Scientist: Which surface of the target does this nanobody cover?

Colleague: The target is a ferrous iron transporter FeoA-like domain-containing protein from Thermodesulfobacteriota. The nanobody lies across several of its strands and reaches a helical patch beside them. Every structure and binding effect we discuss is a computer prediction, not a measurement.

Scientist: Here are the sequences, each numbered straight through, without an antibody numbering scheme.

Target: MENTHHQHLPPAFPLAMATEGESVRIVSLRQGRKIQEKLLSMGIKVNDKIEVIHRQGKGAILIAKGSNRYAFGGGMALKIEVTREN

Starting nanobody: QVQLVQSGGGLVQAGGSLRLSCAASVRISGFFALGWYRQAPGKQRELVADIYNDGGTSYADSGKGRFTISRDNAKNTVYLQMNRLKPEDTAVYYCHAVKFGELSPEAWGQGTQVTVSS

Backbone model:
Amino acid sequence: MENTHHQHLPPAFPLAMATEGESVRIVSLRQGRKIQEKLLSMGIKVNDKIEVIHRQGKGAILIAKGSNRYAFGGGMALKIEVTREN
Amino acid sequence: QVQLVQSGGGLVQAGGSLRLSCAASVRISGFFALGWYRQAPGKQRELVADIYNDGGTSYADSGKGRFTISRDNAKNTVYLQMNRLKPEDTAVYYCHAVKFGELSPEAWGQGTQVTVSS
Repeated sequence: MENTHHQHLPPAFPLAMATEGESVRIVSLRQGRKIQEKLLSMGIKVNDKIEVIHRQGKGAILIAKGSNRYAFGGGMALKIEVTREN
Repeated sequence: QVQLVQSGGGLVQAGGSLRLSCAASVRISGFFALGWYRQAPGKQRELVADIYNDGGTSYADSGKGRFTISRDNAKNTVYLQMNRLKPEDTAVYYCHAVKFGELSPEAWGQGTQVTVSS
């Protein structure tokens, strides 16, 4: 039980700022209900581990979860919060 | 709805070459990534090569140095040139596209068999 200090956890940051090749874990999907339901139907949820495969300008990003790949535009990638995983 | 139509597979002897083509029903300049996966019997589907909208490419180690991906935006077509083919390259090859945009699903071609005989 000791464990977590109130500010000890690594800070979350937007998926749009992750670096190519980095593995990250999703900590928040602060999206409207329609978008959250679509993400869940694609199998993307809080606590998933994903890898950043390629980034382009304006925050657009391609990620992998397992053998599936998903592209997010920069607006959505700014609203998905992640923390480093490894 | 995006359709991807593949061509160019077949049977070839080891050491030979094939060029796979994949034509899209819409302009390919709107895709984030276009590429090729393959699946041999009993194995998981694996990436072979991608080309990205910014011109970058990625290759799996199994084909690096032998395979080249390219695209022709005017013909809405992506190509995979496969040289020095080995029996281990035998698989069904699938063209794949991920649109640039919100949560667009991946599109997949119908698959083409490549068989490399020794």

Where do they touch?

Colleague: On the strands, the binder's CDR1 residue F32 covers the target's H54, Q56, A60, I61, L62 and A71, while Y52 and D54 in CDR2 meet the target's H54. The binder's Y37, D50 and E106 surround the target's R69, with D50 forming a salt bridge. From CDR3, L103 reaches the target's helical residues K38, L39, M42 and M76.

Scientist: What does F32Y/Y52H/L103M do to the binder?

Colleague: That mutant underperforms the starting design in silico. It has no reliable docked position, so its contacts can't be read. It adds a hydroxyl to the broadly packed ring at 32, shrinks the ring that meets the target's H54, and puts a more flexible chain against the helices. Any of these could be responsible, and the starting design remains the parent.

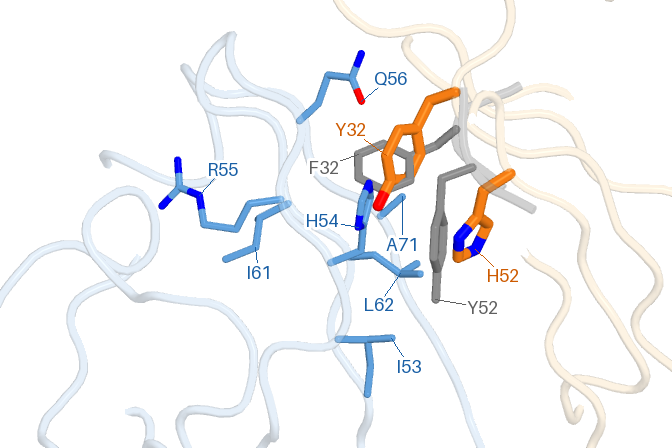
F32Y and Y52H near the target's H54, Q56 and L62, with old side chains gray, new ones orange and target residues blue. Each close-up shows one of several predicted models, with close polar atoms joined by dashes; the text follows the consensus of the predictions, so the two can differ.

Scientist: And N53G/E106Q?

Colleague: It is a better predicted binder and becomes the parent. In CDR3, Q106 keeps the glutamate's hydrogen bond to the target's R69 backbone, and adds packing and a hydrogen bond with N68. An amide can donate as well as accept, which may suit this strand. CDR2 position 53 only grazes the target's Q56 either way, but the binder's D54 gains a backbone hydrogen bond there, and its V98 and P105 pick up the target's R69 and Y70. The two substitutions' shares can't be separated.

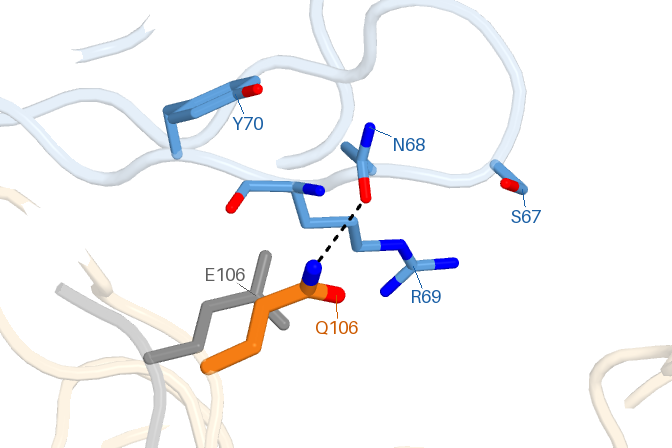
E106Q beside the target's N68, R69 and Y70.

Scientist: What about F32V/D54N/G56R on top of that?

Colleague: This one outperforms the parent by a wide margin in silico, so all three carry forward. The binder's V32 retains only the target's L62 from the ring's broad footprint, and neighboring A33 joins it there. The binder's N54 rests against the target's H54 without the aspartate's hydrogen bonds. Its R56 gives CDR2 a new hydrogen bond to the target's I53 backbone, and framework Y37 switches its hydrogen bond from the target's R69 to the S67 backbone. Removing the bulky ring may let the binder settle differently, though no substitution is tested alone.

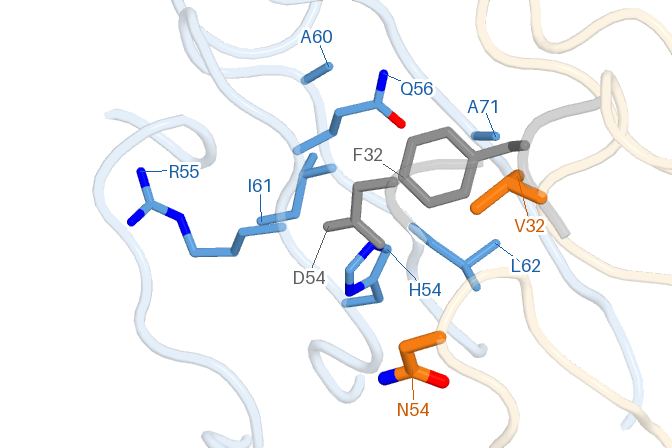
F32V and D54N with the target's H54, Q56, L62 and A71.

Scientist: How does F100N/G101S/E102A fare in CDR3?

Colleague: It is a far poorer predicted binder. In the parent, F100 lies across the target's Q56, A60, I61 and A71, and G101 hydrogen-bonds backbone to backbone with A71 and G73. N100 and S101 make only glancing contact, and the binder's S104 loses its hold on the target's Y70 and A71. Position 102 is peripheral before and after. Losing both the ring and the glycine probably unseats the loop.

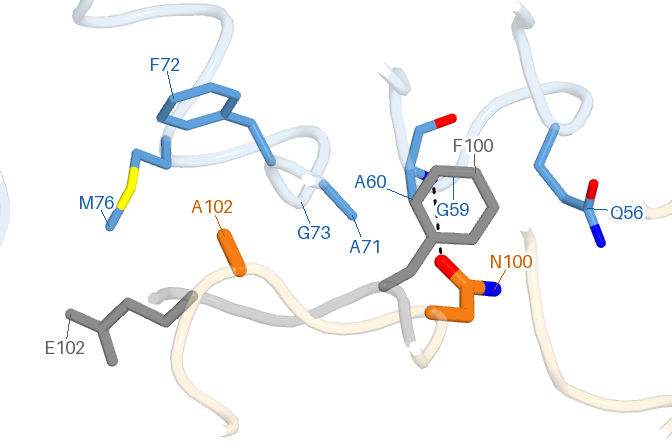
F100N and E102A near the target's Q56, A60, A71 and F72.

Scientist: What happens with V32Q/S104N?

Colleague: In silico it underperforms severely, and no dependable pose emerges. The parent's S104 nestles against the target's Y70, A71 and F72 and hydrogen-bonds to the A71 backbone, so asparagine may be too large. Glutamine at binder position 32 also brings a longer, polar chain to the target's nonpolar L62. Either could hurt.

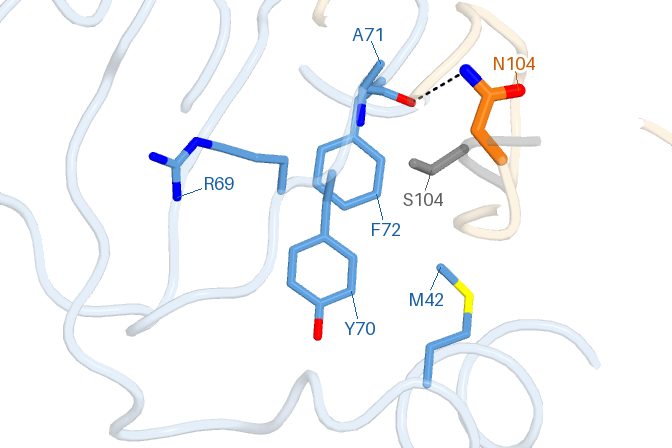
S104N beside the target's Y70, A71 and F72.

Scientist: And L103I by itself?

Colleague: The result is a poorer predicted binder. Leucine packs against the target's K38, L39 and M42, whereas isoleucine misses L39. The binder's R56 also loses its bond to the target's I53. The two side chains are equal in size and both hydrophobic, so branching closer to the backbone presumably fits the helix less well.

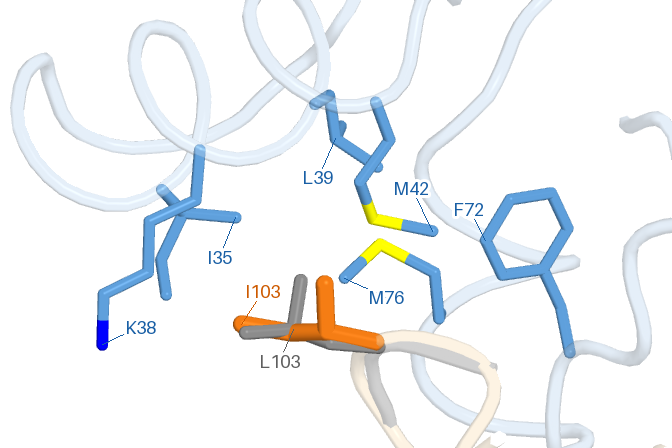
L103I facing the target's K38, L39 and M42.

Scientist: What does K99Y do?

Colleague: It underperforms the parent in silico. Both side chains at this CDR3 position only brush the target's A71, so direct contact doesn't explain it. The binder's G101 loses its backbone bond to A71, and its Y37 stops packing against the target's S67, which suggests an indirect effect on how the loop sits.

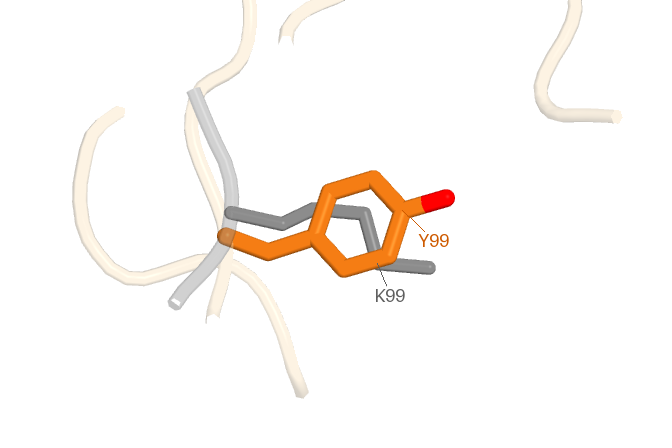
K99Y, with no target residue close enough to be drawn.

Scientist: How about L103V?

Colleague: Valine makes a poorer predicted binder. It keeps only the target's K38, giving up L39 and M42, and the adjacent binder residue S104 comes away from the target's F72. Valine branches early, like isoleucine, and is shorter, so it probably lacks leucine's reach.

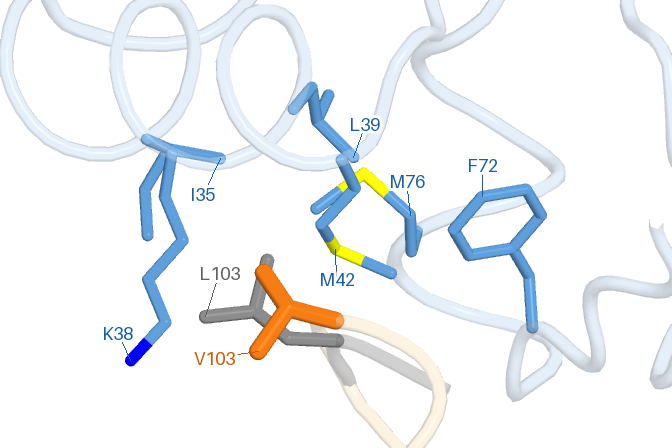
L103V opposite the target's K38, L39, M42 and F72.

Scientist: What comes of G101L/S104L?

Colleague: That mutant underperforms heavily in silico, with no trustworthy placement on the target. Both parent residues are small and hydrogen-bond to the backbone at the target's A71. Leucines may leave no room for such a close approach, although the pair doesn't tell us which matters more.

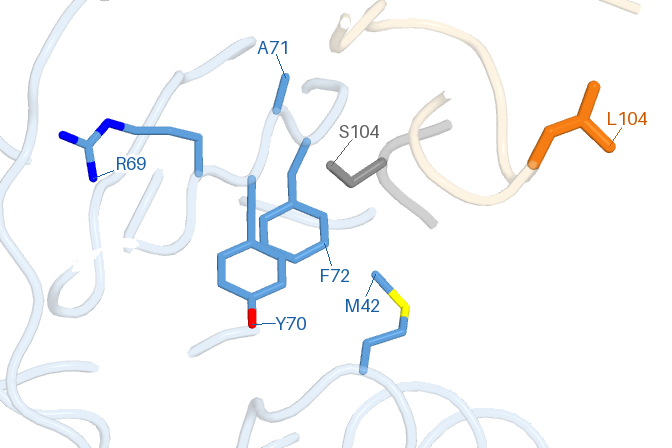
S104L laid onto the parent's pose, near the target's Y70, A71 and F72.

Scientist: And N54A/K99F/G101Y?

Colleague: It is a much poorer predicted binder, and its docking is too uncertain to give contacts. Alanine trims the CDR2 side chain that rests on the target's H54, while two rings enter CDR3. I suspect crowding at 101, where glycine meets the target's A71 and G73, but K99Y shows that a ring at 99 can also be costly.

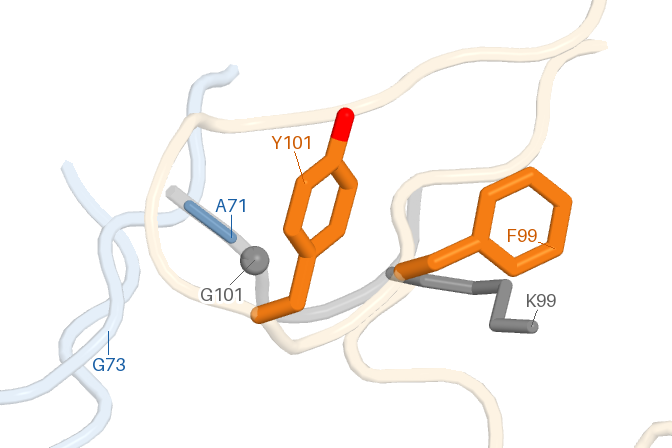
G101Y and K99F with the target's A71 and G73.

Scientist: What if the binder takes F100L/L103V?

Colleague: Compared with the parent, it underperforms in silico. L100 merely skims the target's A60, where phenylalanine covers a broad patch, and the binder's G101 and S104 both lose their bonds to the target's A71. Here V103 does reach the target's L39, M42, F72 and M76, so short reach isn't the whole explanation for valine. Since L103V is unfavorable alone, the cost of F100L is unclear.

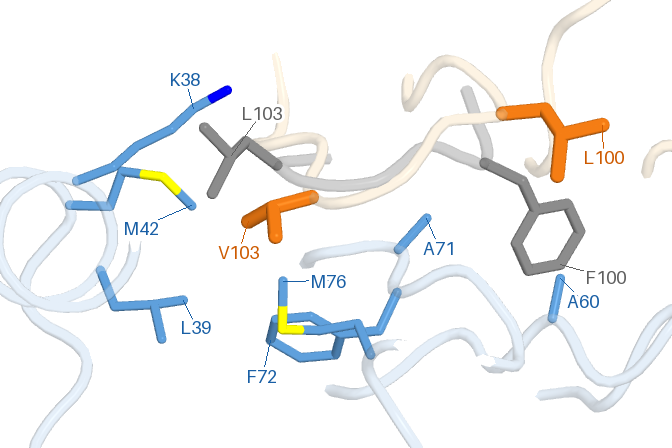
L103V and F100L among the target's L39, M42, A60 and F72.

Scientist: What about L103K?

Colleague: Lysine gives a far poorer predicted binder. It touches only the target's K38, leaving L39 and M42 and putting one positive charge near another. The binder's E102 gains a salt bridge to K38, but its A33 and Y37 lose their contacts with the target's L62 and S67. The new ion pair apparently can't make up for the lost packing.

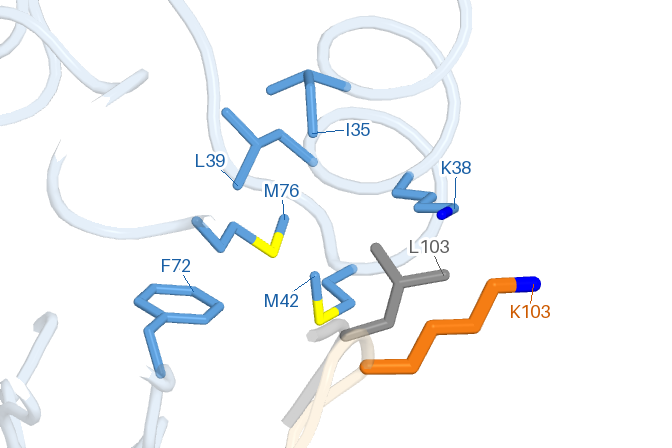
L103K near the target's K38, L39 and M42.

Scientist: How does F100S/S104N/Q106D compare?

Colleague: It underperforms drastically in silico, and the complex has no well-defined arrangement. The mutant removes the ring at 100, enlarges the snug serine at 104, and shortens and charges the side chain that bonds to the target's R69 backbone. With so much of CDR3 altered, the blame can't be assigned.

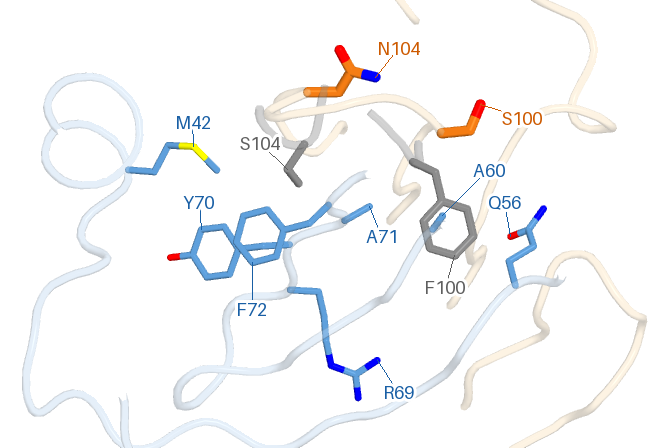
F100S and S104N with the target's A60, Y70, A71 and F72.

Scientist: And G101A alone?

Colleague: A single methyl group makes it a far poorer predicted binder. A101 keeps the backbone bond to the target's G73 but loses the one to A71. The binder's F100, A33 and R56 also let go of the target's I61, L62 and I53, respectively. The site seems to need glycine's tiny size or its unusual backbone freedom, which fits every mutant that replaces it.

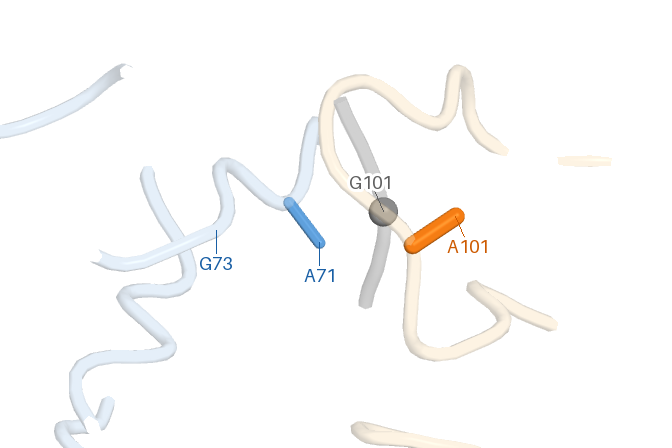
G101A next to the target's A71 and G73.

Scientist: What is the effect of S104G?

Colleague: In silico, it underperforms by a large margin. Glycine still hydrogen-bonds to the target's A71 through its backbone, but serine's packing against Y70, A71 and F72 disappears. The binder's G101 loses its A71 bond too, and F100 lifts off the target's I61 and A71. Serine probably braces the loop while being small enough to fit, since mutants with larger residues here also fare poorly.

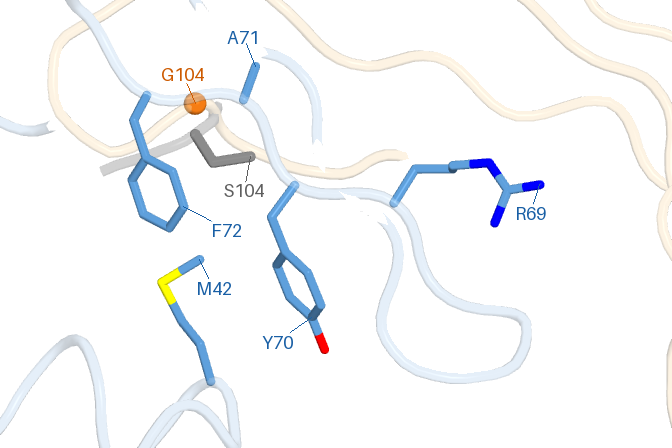
S104G alongside the target's Y70, A71 and F72.

Scientist: How does V32A do?

Colleague: It outperforms the parent in silico and is kept. Valine packs against the target's L62, whereas alanine only lightly touches L62 and A71. The binder's V98 gains contact with the target's Y70, and F100 now extends to L62. CDR1 may help most at this position by leaving room for CDR3.

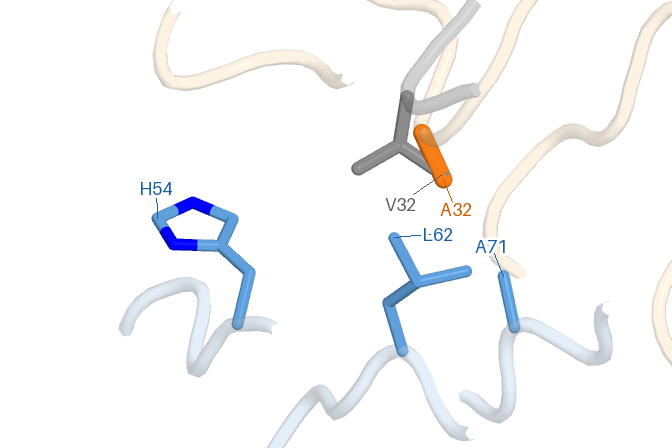
V32A near the target's H54, L62 and A71.

Scientist: Which design is best overall?

Colleague: That one, carrying F32A/N53G/D54N/G56R/E106Q relative to the start. It is a far better predicted binder than the starting nanobody, with a confidently modelled interface.

Final nanobody: QVQLVQSGGGLVQAGGSLRLSCAASVRISGFAALGWYRQAPGKQRELVADIYGNGRTSYADSGKGRFTISRDNAKNTVYLQMNRLKPEDTAVYYCHAVKFGELSPQAWGQGTQVTVSS

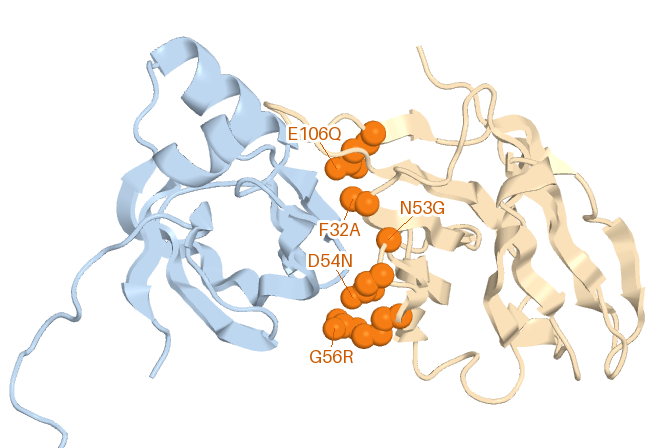
The whole final complex, with the target pale blue, the binder pale orange and side chains that differ from the start as orange spheres.

Scientist: So what does this target want from a binder?

Colleague: The predictions favor a CDR3 fitted closely along the target's R69 to G73. That means glycine at binder position 101 for backbone bonds to A71 and G73, and serine at 104 against Y70, A71 and F72. On either side, they favor leucine at 103 for the target's K38, L39 and M42, and phenylalanine at 100 over the target's A60, I61 and L62, although the evidence for that ring comes only from combined substitutions.

Around this core, the binder's D50 pairs with the target's R69, while its Y37 and Q106 bond to the backbone at S67 and R69. Binder position 32 does best small, with nearby A33 and Y52 covering the target's L62. The models argue against any side chain at 101, removing or enlarging the serine at 104, early branching or positive charge at 103, and an aromatic ring at 99.